The starting design is an antibody Fv directed at a MalT-like TPR region domain-containing protein from unclassified Candidatus Rokubacteria.

Target sequence: MAGQEPAEPAAVLERLGEALALAAELSMRPEVAHCHFSLGKLYRRIGKTEQAQEHLTTATTMFREMDMRFWLAQAERELGKVTL

Starting design: VH: DVQLQESGPSLVKPSQTLSLTCSVTGDSIIFSQWSWIRKFPGNRLEYMGFVDIGGSTYYNPSLKSRISITRDTSKNQYYLDLNSVTTEDTATYYCANRPLKYWGQGTLVTVSA VL: DIVLTQSPATLSVTPGNSVSLSCRASQSISIYLHWYQQKSHESPRLLIKYAKTLESGIPSRFSGSGSGTDFTLSINSVETEDFGMYFCQQAYGLHFTFGGGTKLEIK

The two are predicted to dock like this:
């Protein structure tokens, strides 16, 4: 479900809550990793730098463990934007 | 079948801290965002703040250093602390998720000497 | 703060007639506006999210429209159970505000 532009922070948080609930119900580790990735991107956008680093690092670790190479590259790129 | 229930004192003295608990059943609180809203006499609603799924908090600037929202994921509860209350803080306090679909029944808190 | 101005403050209507309630924002909030109903001695109930998306379980006689600064809640053929307070709430950014409300009462 690719948006044309970043959604408002409140809407992103709502969708992440729904996704995380579904992922937990279905025991879907890839979806949990995606939630961390999306949350990390949101935290960077709204200026919560420490939280962004924490969640992007979690996403990077999970994507690496699951050998999700496309998403790992995306998460590493985003993490690079935060760690300065 | 998510249910929310506020609990805490109904009477608080000025200058004290108002502390309320919201107990959530039917889902884990880590999967949603959790709000506090209050309704003043005269039917004016105020969004006090919320805690997001990552545990970060967002507060109404008018409540700035007086408000704290926390959660205890092991108890499936979240909390409101409002410091240094005055009679102007007399209101019905609601806990709710976001986007405010599930609400508690509300609890009237009176601030009086 | 984004100020939401609801009008009219009170709206008297005979059951069966249709009404529209206005919410105007002090700056553009795109589609990030929600509508709530609150009856006496009850908690608020979410009616419409994101300006026009009807919440599950809400009767189809309720509808929302608008974007930017001007928003409308419409009730087609008001029923006696619809009387009460109606609030709009903006969800733009991370500091949310409510309108002052419109009281819908029997004429």
């Amino acid at each position: 479900m690719a948006g044309q532009e970043p959604a408002e922070p409140a809407a992103v948080l709502e969708r992440l809550g729904e996704a995380l609930a579904l992922a937990a119900e279905l025991s879907m580790r890839p979806e949990v990793a995606h939630c961390h990735f999306s949350l990390g991107k949101l935290y960077r956008r709204i200026g919560k730098t420490e939280q962004a680093q924490e969640h992007l690092t979690t996403a990077t670790t999970m994507f690496r463990e699951m050998d999700m190479r496309f998403w790992l590259a995306q998460a590493e790129r985003e993490l690079g934007k935060v760690t300065l | 079948d998510v249910q929310l229930q506020e609990s805490g004192p109904s009477l608080v003295k000025p200058s004290q801290t108002l502390s309320l608990t919201c107990s959530v059943t039917g889902d884990s609180i880590i999967f949603s965002q959790w709000s506090w809203i209050r309704k003043f006499p005269g039917n004016r609603l105020e969004y006090m703040g919320f805690v997001d799924i990552g545990g970060s908090t967002y507060y109404n600037p008018s409540l700035k250093s007086r408000i704290s929202i926390t959660r205890d994921t092991s108890k499936n509860q979240y909390y409101l602390d409002l410091n240094s209350v005055t009679t102007e803080d007399t209101a019905t306090y609601y806990c709710a998720n976001r986007p405010l679909k599930y609400w508690g029944q509300g609890t009237l808190v009176t601030v009086s000497a | 703060d984004i100020v939401l101005t609801q009008s009219p403050a009170t709206l008297s209507v005979t059951p069966g007639n249709s009404v529209s309630l206005s919410c105007r924002a002090s700056q553009s909030i795109s589609i990030y506006l929600h509508w709530y109903q609150q009856k006496s001695h009850e908690s608020p109930r979410l009616l419409i999210k994101y300006a026009k998306t009807l919440e599950s379980g809400i009767p189809s006689r309720f509808s929302g429209s608008g974007s930017g600064t001007d928003f409308t809640l419409s009730i087609n053929s008001v029923e006696t159970e619809d009387f009460g307070m109606y609030f709009c709430q903006q969800a733009y950014g991370l500091h949310f505000t409510f309108g002052g409300g419109t009281k819908l009462e029997i004429k």

All structures and effects here are computed, and none has been confirmed by experiment. Binder residues carry H: (heavy) or L: (light) and are numbered sequentially along each chain; unprefixed residues are the target's.

The heavy chain lies across the target's helices, with H:Phe31 on Leu20 and Ala21 and CDR-H2 against Leu39, Tyr43 and Ile46. CDR-H3 meets Ala10 and Glu14, while the light chain gathers around Glu8 through Ala11. Each variant is built on and compared with the reference, the best design so far.

Would serine in place of H:Gly54 make binding worse or better?

Prediction: Better. Glycine only grazes Leu39, Tyr43 and His55, whereas serine packs on Tyr43 and hydrogen-bonds to both Tyr43 and His55. Its small hydroxyl probably supplies a partner these polar rings lacked. Although a few neighboring packing contacts disappear, this variant becomes the reference.

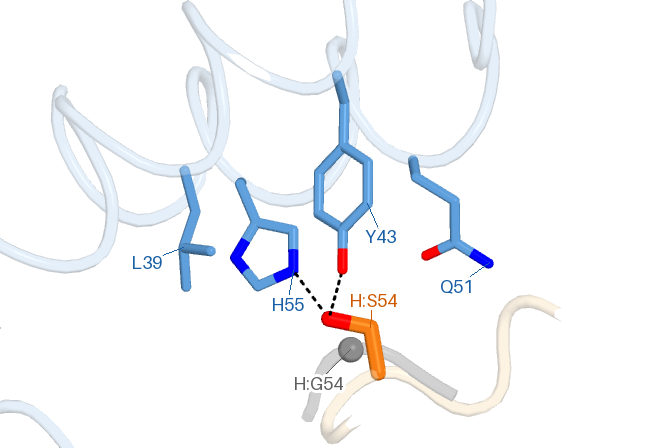
Serine in place of H:Gly54 near Tyr43 and His55, with old side chains gray, new ones orange and target residues blue. Dashes in these pictures mark polar contacts in a single prediction; the text follows the consensus of the predictions, so the two can differ.

Do leucine in place of H:Phe31, glutamine in place of H:Ser54 and alanine in place of L:Tyr32 strengthen the hold on the target?

Prediction: No, binding gets much weaker, and no reliable pose emerges. The two lost rings cover Leu20, Ala21 and Glu8 in the reference, and glutamine may be too long to reproduce serine's hydrogen bonds. Their separate effects are unknown.

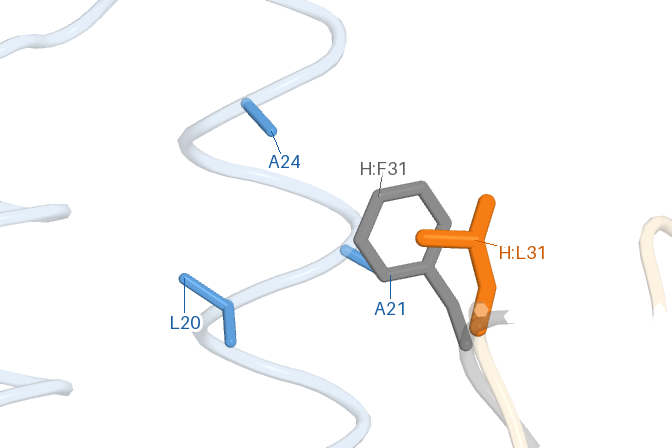
Leucine in place of H:Phe31, overlaid on the reference pose by Leu20, Ala21 and Ala24.

Are leucine in place of H:Phe31, phenylalanine in place of H:Ile53 and glycine in place of H:Ser54 harmful or helpful?

Prediction: Very harmful, apparently; the binder cannot be placed with confidence. Glycine forfeits the bonds to Tyr43 and His55, but the starting design docks without them. Reduced coverage of Leu20 and Ala21, or crowding at Gly17 and Leu39, may therefore contribute.

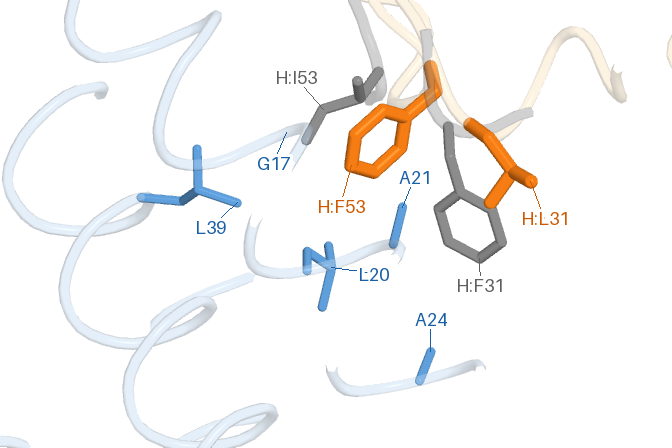
Phenylalanine in place of H:Ile53 and leucine in place of H:Phe31, overlaid on the reference pose near Gly17, Leu20 and Leu39.

Does phenylalanine in place of H:Pro99 improve on the reference?

Prediction: No, it is a large step backward. Proline rests on Glu14, but the binder now docks differently, with phenylalanine against Gln53 and Glu54. Removing proline's backbone constraint may alter CDR-H3 in this sequence context.

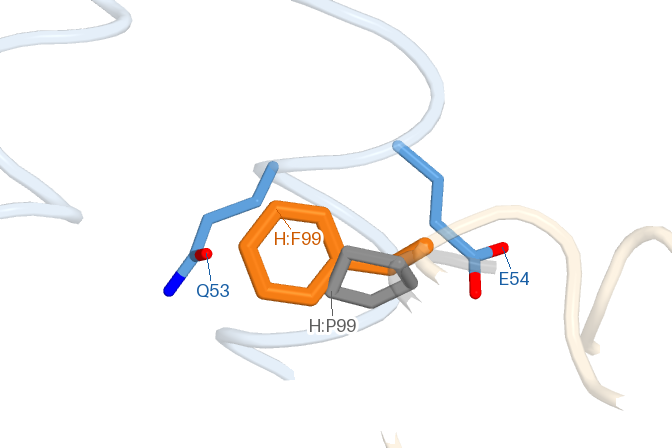
Phenylalanine in place of H:Pro99 by Gln53 and Glu54, with the reference overlaid on the variant's pose.

How do serine in place of H:Arg98 and isoleucine in place of L:Leu94 affect affinity?

Prediction: Affinity drops sharply, and the pose changes. Arginine hydrogen-bonds to the Ala10 backbone, while the much shorter serine finds no lasting partner. L:Leu94 sits on Pro9, Ala10 and Ile46, but isoleucine ends up on Phe70, Trp71 and Gln74. Either mutation could be responsible.

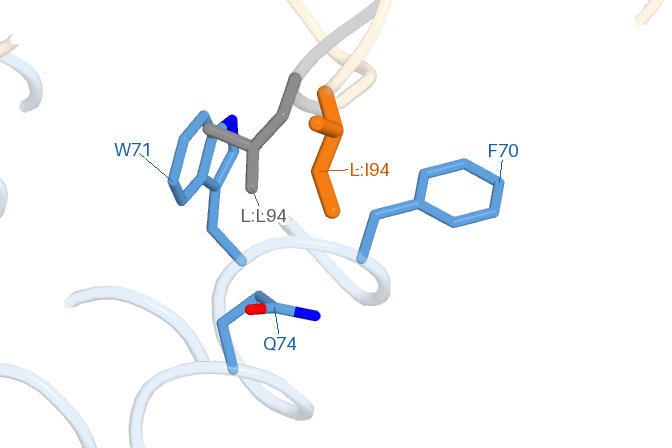
Isoleucine in place of L:Leu94 by Phe70, Trp71 and Gln74, with the reference overlaid on the variant's pose.

Does leucine in place of H:Gln33 weaken or strengthen the grip?

Prediction: Neither, the grip is essentially unchanged. Leucine cannot keep glutamine's hydrogen bond to the Leu13 backbone, and H:Arg98 loses its bond to Ala10. Leucine does pack on Glu14 as well as Leu13, which may compensate. The reference keeps glutamine.

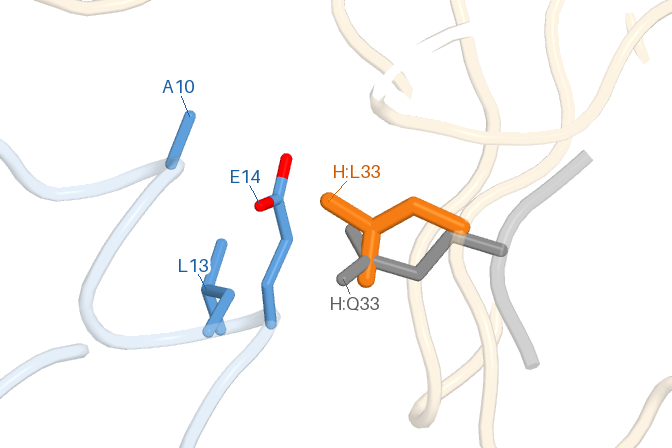
Leucine in place of H:Gln33 near Ala10, Leu13 and Glu14.

Would glycine in place of L:Tyr92 and alanine in place of L:Gly93 make binding worse or better?

Prediction: Far worse, with no dependable pose. In the reference, the tyrosine packs on Glu8 and the glycine backbone hydrogen-bonds to it. Removing the ring while restricting the adjacent backbone could undo both contacts.

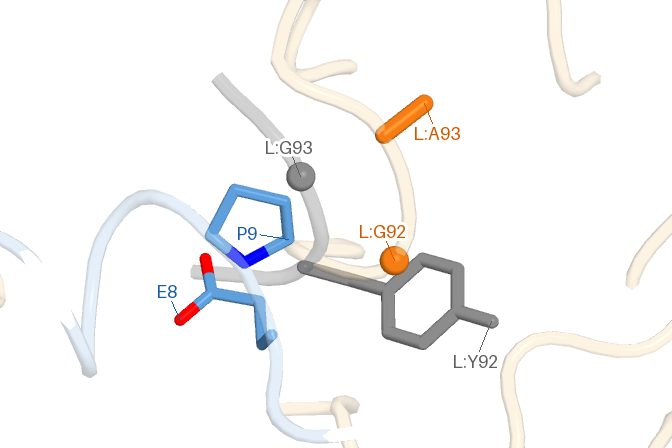
Glycine in place of L:Tyr92 and alanine in place of L:Gly93 beside Glu8 and Pro9.

Does threonine in place of L:Ala91 strengthen the hold?

Prediction: No, binding weakens greatly, and the placement becomes uncertain. Alanine hardly reaches Ala10, so contacts explain little. A branched side chain might disturb the packing of CDR-L3 itself.

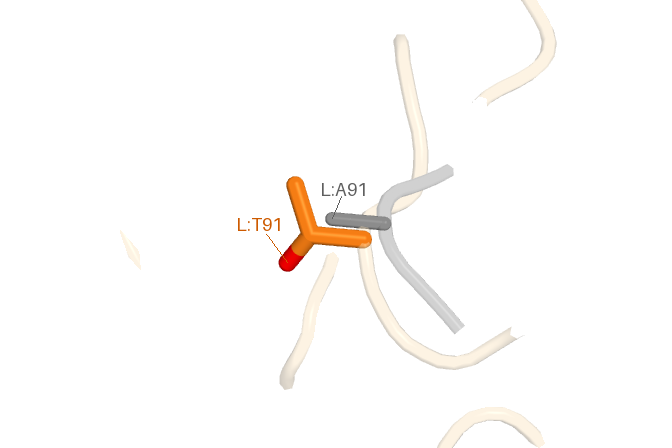
Threonine in place of L:Ala91, overlaid on the reference pose, with no target residue near enough to draw.

Are leucine in place of H:Arg98, phenylalanine in place of L:Gly93 and tyrosine in place of L:Leu94 harmful or helpful?

Prediction: Strongly harmful, it seems. The binder shifts, leaving the new leucine without a steady contact and both new rings on Phe70, with tyrosine also on Trp71. This aromatic packing evidently fails to make up for the contacts given up at Glu8 through Ala10.

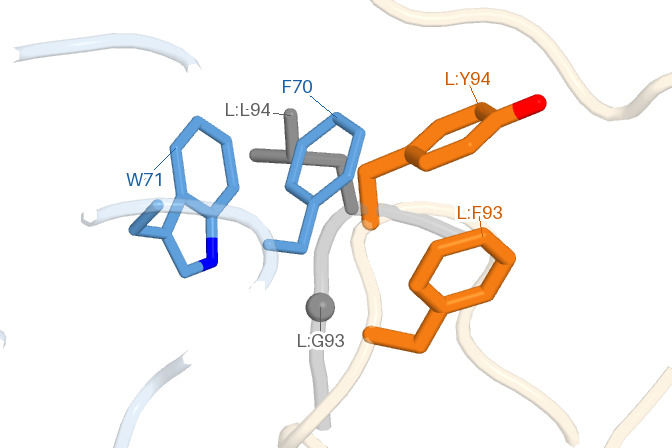
Phenylalanine in place of L:Gly93 and tyrosine in place of L:Leu94 by Phe70 and Trp71, with the reference overlaid on the variant's pose.

Do arginine in place of H:Ile30 and leucine in place of H:Ile53 improve on the reference?

Prediction: Yes, an improvement, and both are carried forward. Neither residue at H:30 touches the target consistently. H:Leu53 keeps the hydrophobic contact with Leu39 but loses Gly17, and L:Leu94 loses Ala10. These contacts do not explain the gain, and neither mutation can be credited alone.

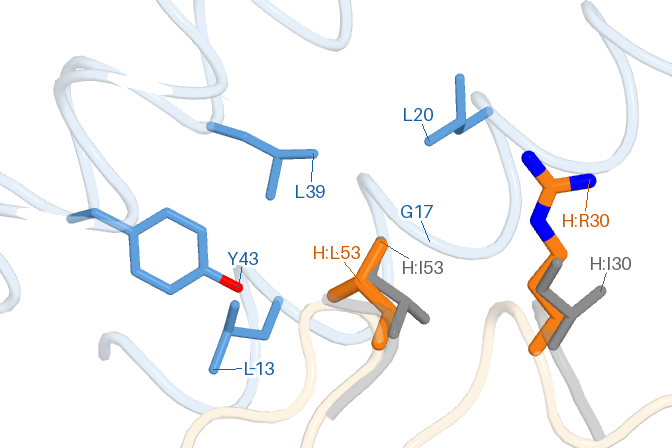
Arginine in place of H:Ile30 and leucine in place of H:Ile53, shown with Gly17, Leu20 and Leu39.

How do phenylalanine in place of H:Pro99 and threonine in place of L:Ala91 affect affinity?

Prediction: Affinity falls steeply. The pose changes, proline's contact with Glu14 disappears, and neither new residue settles against the target. Each mutation is unfavorable alone in the previous reference, and pairing them brings no rescue.

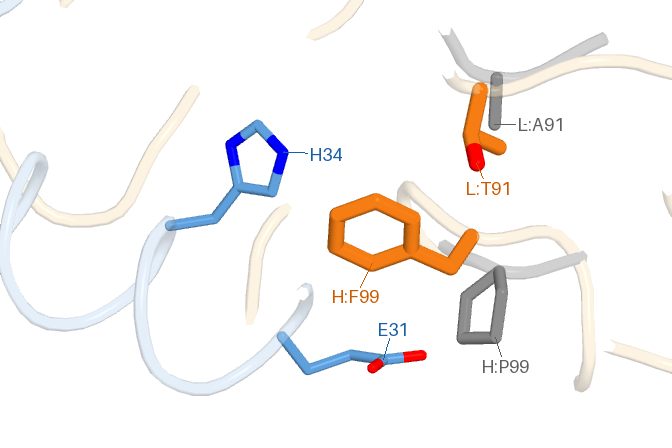
Phenylalanine in place of H:Pro99 and threonine in place of L:Ala91, shown with Glu31 and His34 and the reference overlaid on the variant's pose.

Do alanine in place of H:Ser56 and phenylalanine in place of H:Pro99 weaken or strengthen the grip?

Prediction: They weaken it considerably. The binder relocates, so H:56 leaves Lys48 and H:99 trades Glu14 for Glu54 and Thr57. This resembles the shift with phenylalanine alone, suggesting that alanine is not the main cause.

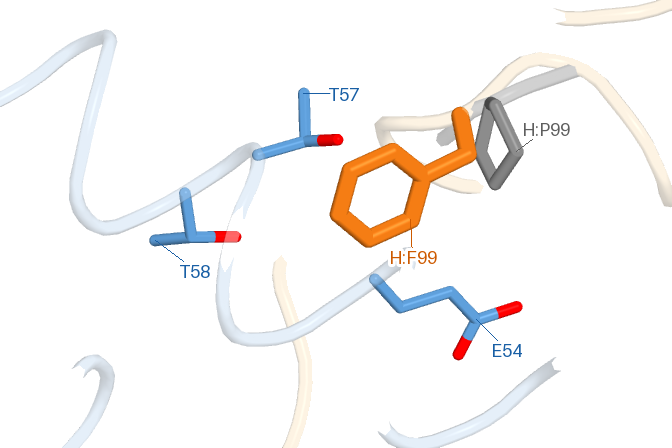
Phenylalanine in place of H:Pro99 by Glu54, Thr57 and Thr58, with the reference overlaid on the variant's pose.

Would alanine in place of H:Ser56, phenylalanine in place of H:Pro99 and threonine in place of L:Ala91 make binding worse or better?

Prediction: Much worse. In another displaced pose, phenylalanine lies on Glu54, alanine merely brushes Ala24, and threonine skims Thr57 and Thr61. Such glancing contacts seem poor substitutes for those at Glu14 and Lys48.

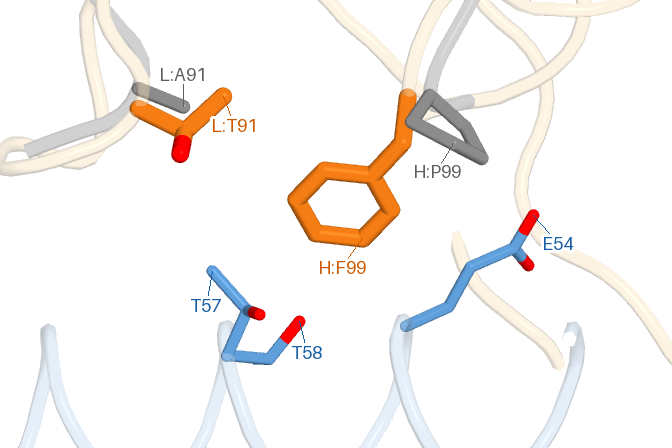
Phenylalanine in place of H:Pro99 and threonine in place of L:Ala91, shown with Glu54, Thr57 and Thr58 and the reference overlaid on the variant's pose.

Do alanine in place of H:Ser56, phenylalanine in place of H:Pro99 and lysine in place of H:Leu100 strengthen the hold?

Prediction: Yes, binding strengthens, and all three enter the reference. Phenylalanine now covers Ala10 and Ala11 as well as Glu14, and alanine touches Gln51 as well as Lys48. H:Ser32 and H:Gln33 gain hydrogen bonds to Glu14, while H:Arg98 releases Ala10 and L:Tyr32 loses its bond to the Glu8 backbone.

Only lysine separates this variant from the unfavorable alanine and phenylalanine pair, so it makes the difference in this background. Like the leucine before it, it has no steady target contact. It may act by reshaping CDR-H3, or through its charge near an acidic stretch of the target.

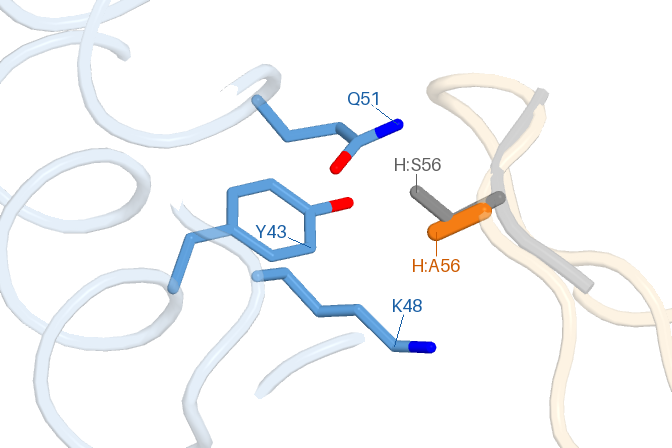
Alanine in place of H:Ser56 near Tyr43, Lys48 and Gln51.

Are leucine in place of H:Phe31 and tyrosine in place of H:Leu53 harmful or helpful?

Prediction: Very harmful, apparently, with no trustworthy pose. Phenylalanine's flat ring suits the surface of Gly17, Leu20 and Ala21, and leucine may cover it less well. Tyrosine may also be too bulky beside Leu39. Neither effect is isolated.

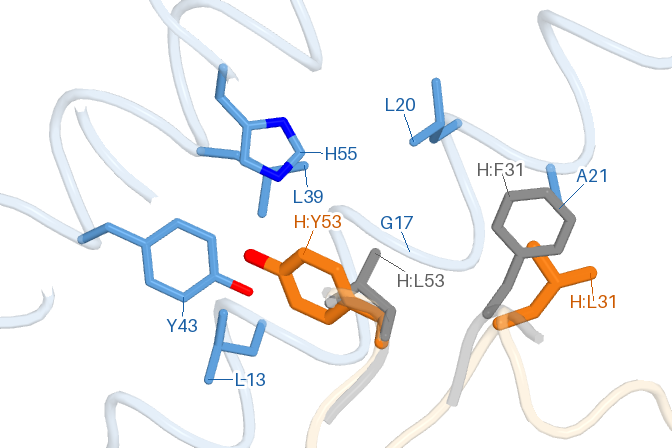
Leucine in place of H:Phe31 and tyrosine in place of H:Leu53, overlaid on the reference pose near Leu20, Ala21 and Leu39.

Does isoleucine in place of H:Asp52 improve on the reference?

Prediction: No, it is a major setback, leaving the pose unresolved. Aspartate packs on Tyr43 and hydrogen-bonds to it. Isoleucine's nonpolar side chain cannot make that bond, which probably helps anchor CDR-H2.

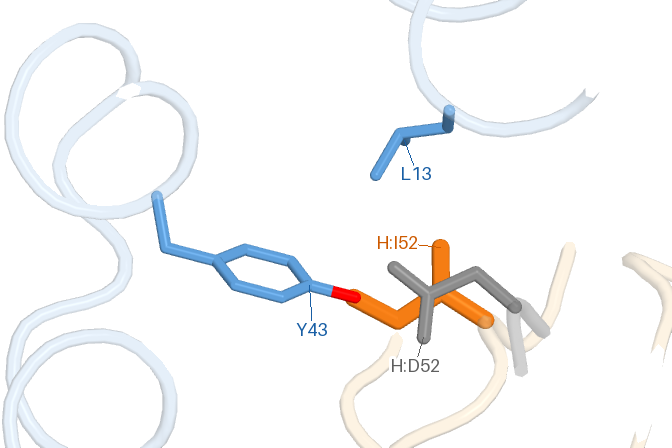
Isoleucine in place of H:Asp52, overlaid on the reference pose by Leu13 and Tyr43.

The best design overall carries H:Arg30, H:Leu53, H:Ser54, H:Ala56, H:Phe99 and H:Lys100, with the light chain unchanged. It has a confidently modelled interface and is predicted to bind far better than the starting design.

Final design: VH: DVQLQESGPSLVKPSQTLSLTCSVTGDSIRFSQWSWIRKFPGNRLEYMGFVDLSGATYYNPSLKSRISITRDTSKNQYYLDLNSVTTEDTATYYCANRFKKYWGQGTLVTVSA VL: DIVLTQSPATLSVTPGNSVSLSCRASQSISIYLHWYQQKSHESPRLLIKYAKTLESGIPSRFSGSGSGTDFTLSINSVETEDFGMYFCQQAYGLHFTFGGGTKLEIK

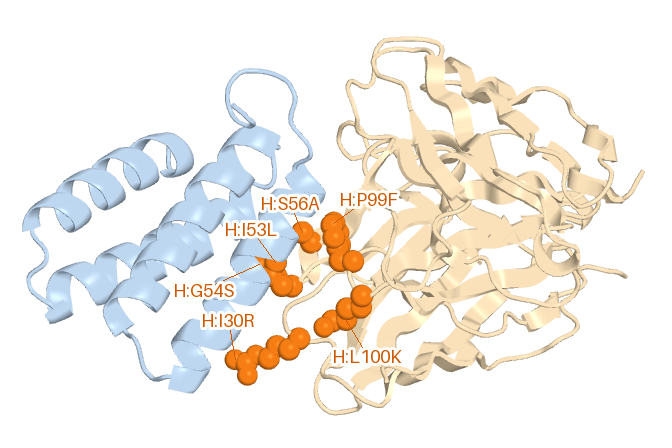
The whole final complex, with the target pale blue, the binder pale orange and side chains that differ from the start as orange spheres.

For this target, the predictions favor small polar partners for Tyr43 and His55: aspartate at H:52 and serine at H:54. Hydrophobic packing surrounds them, with H:Leu53 on Leu39, H:Phe31 on Gly17, Leu20 and Ala21, and H:Tyr58 and L:Leu94 on Ile46. In the final model, Glu14 takes hydrogen bonds from H:Ser32 and H:Gln33, and Glu8 forms a salt bridge with H:Arg98 and packs against L:Tyr32 and L:Tyr50. Phenylalanine at H:99 covers Ala10, Ala11 and Glu14, but is favored only in the variant that also has H:Lys100.

The predictions argue against isoleucine at H:52 and threonine at L:91, each costly alone. Leucine at H:31, aromatics at H:53, loss of H:Arg98 or L:Tyr32, and changes at L:92 through L:94 also look risky, though they appear only in combinations.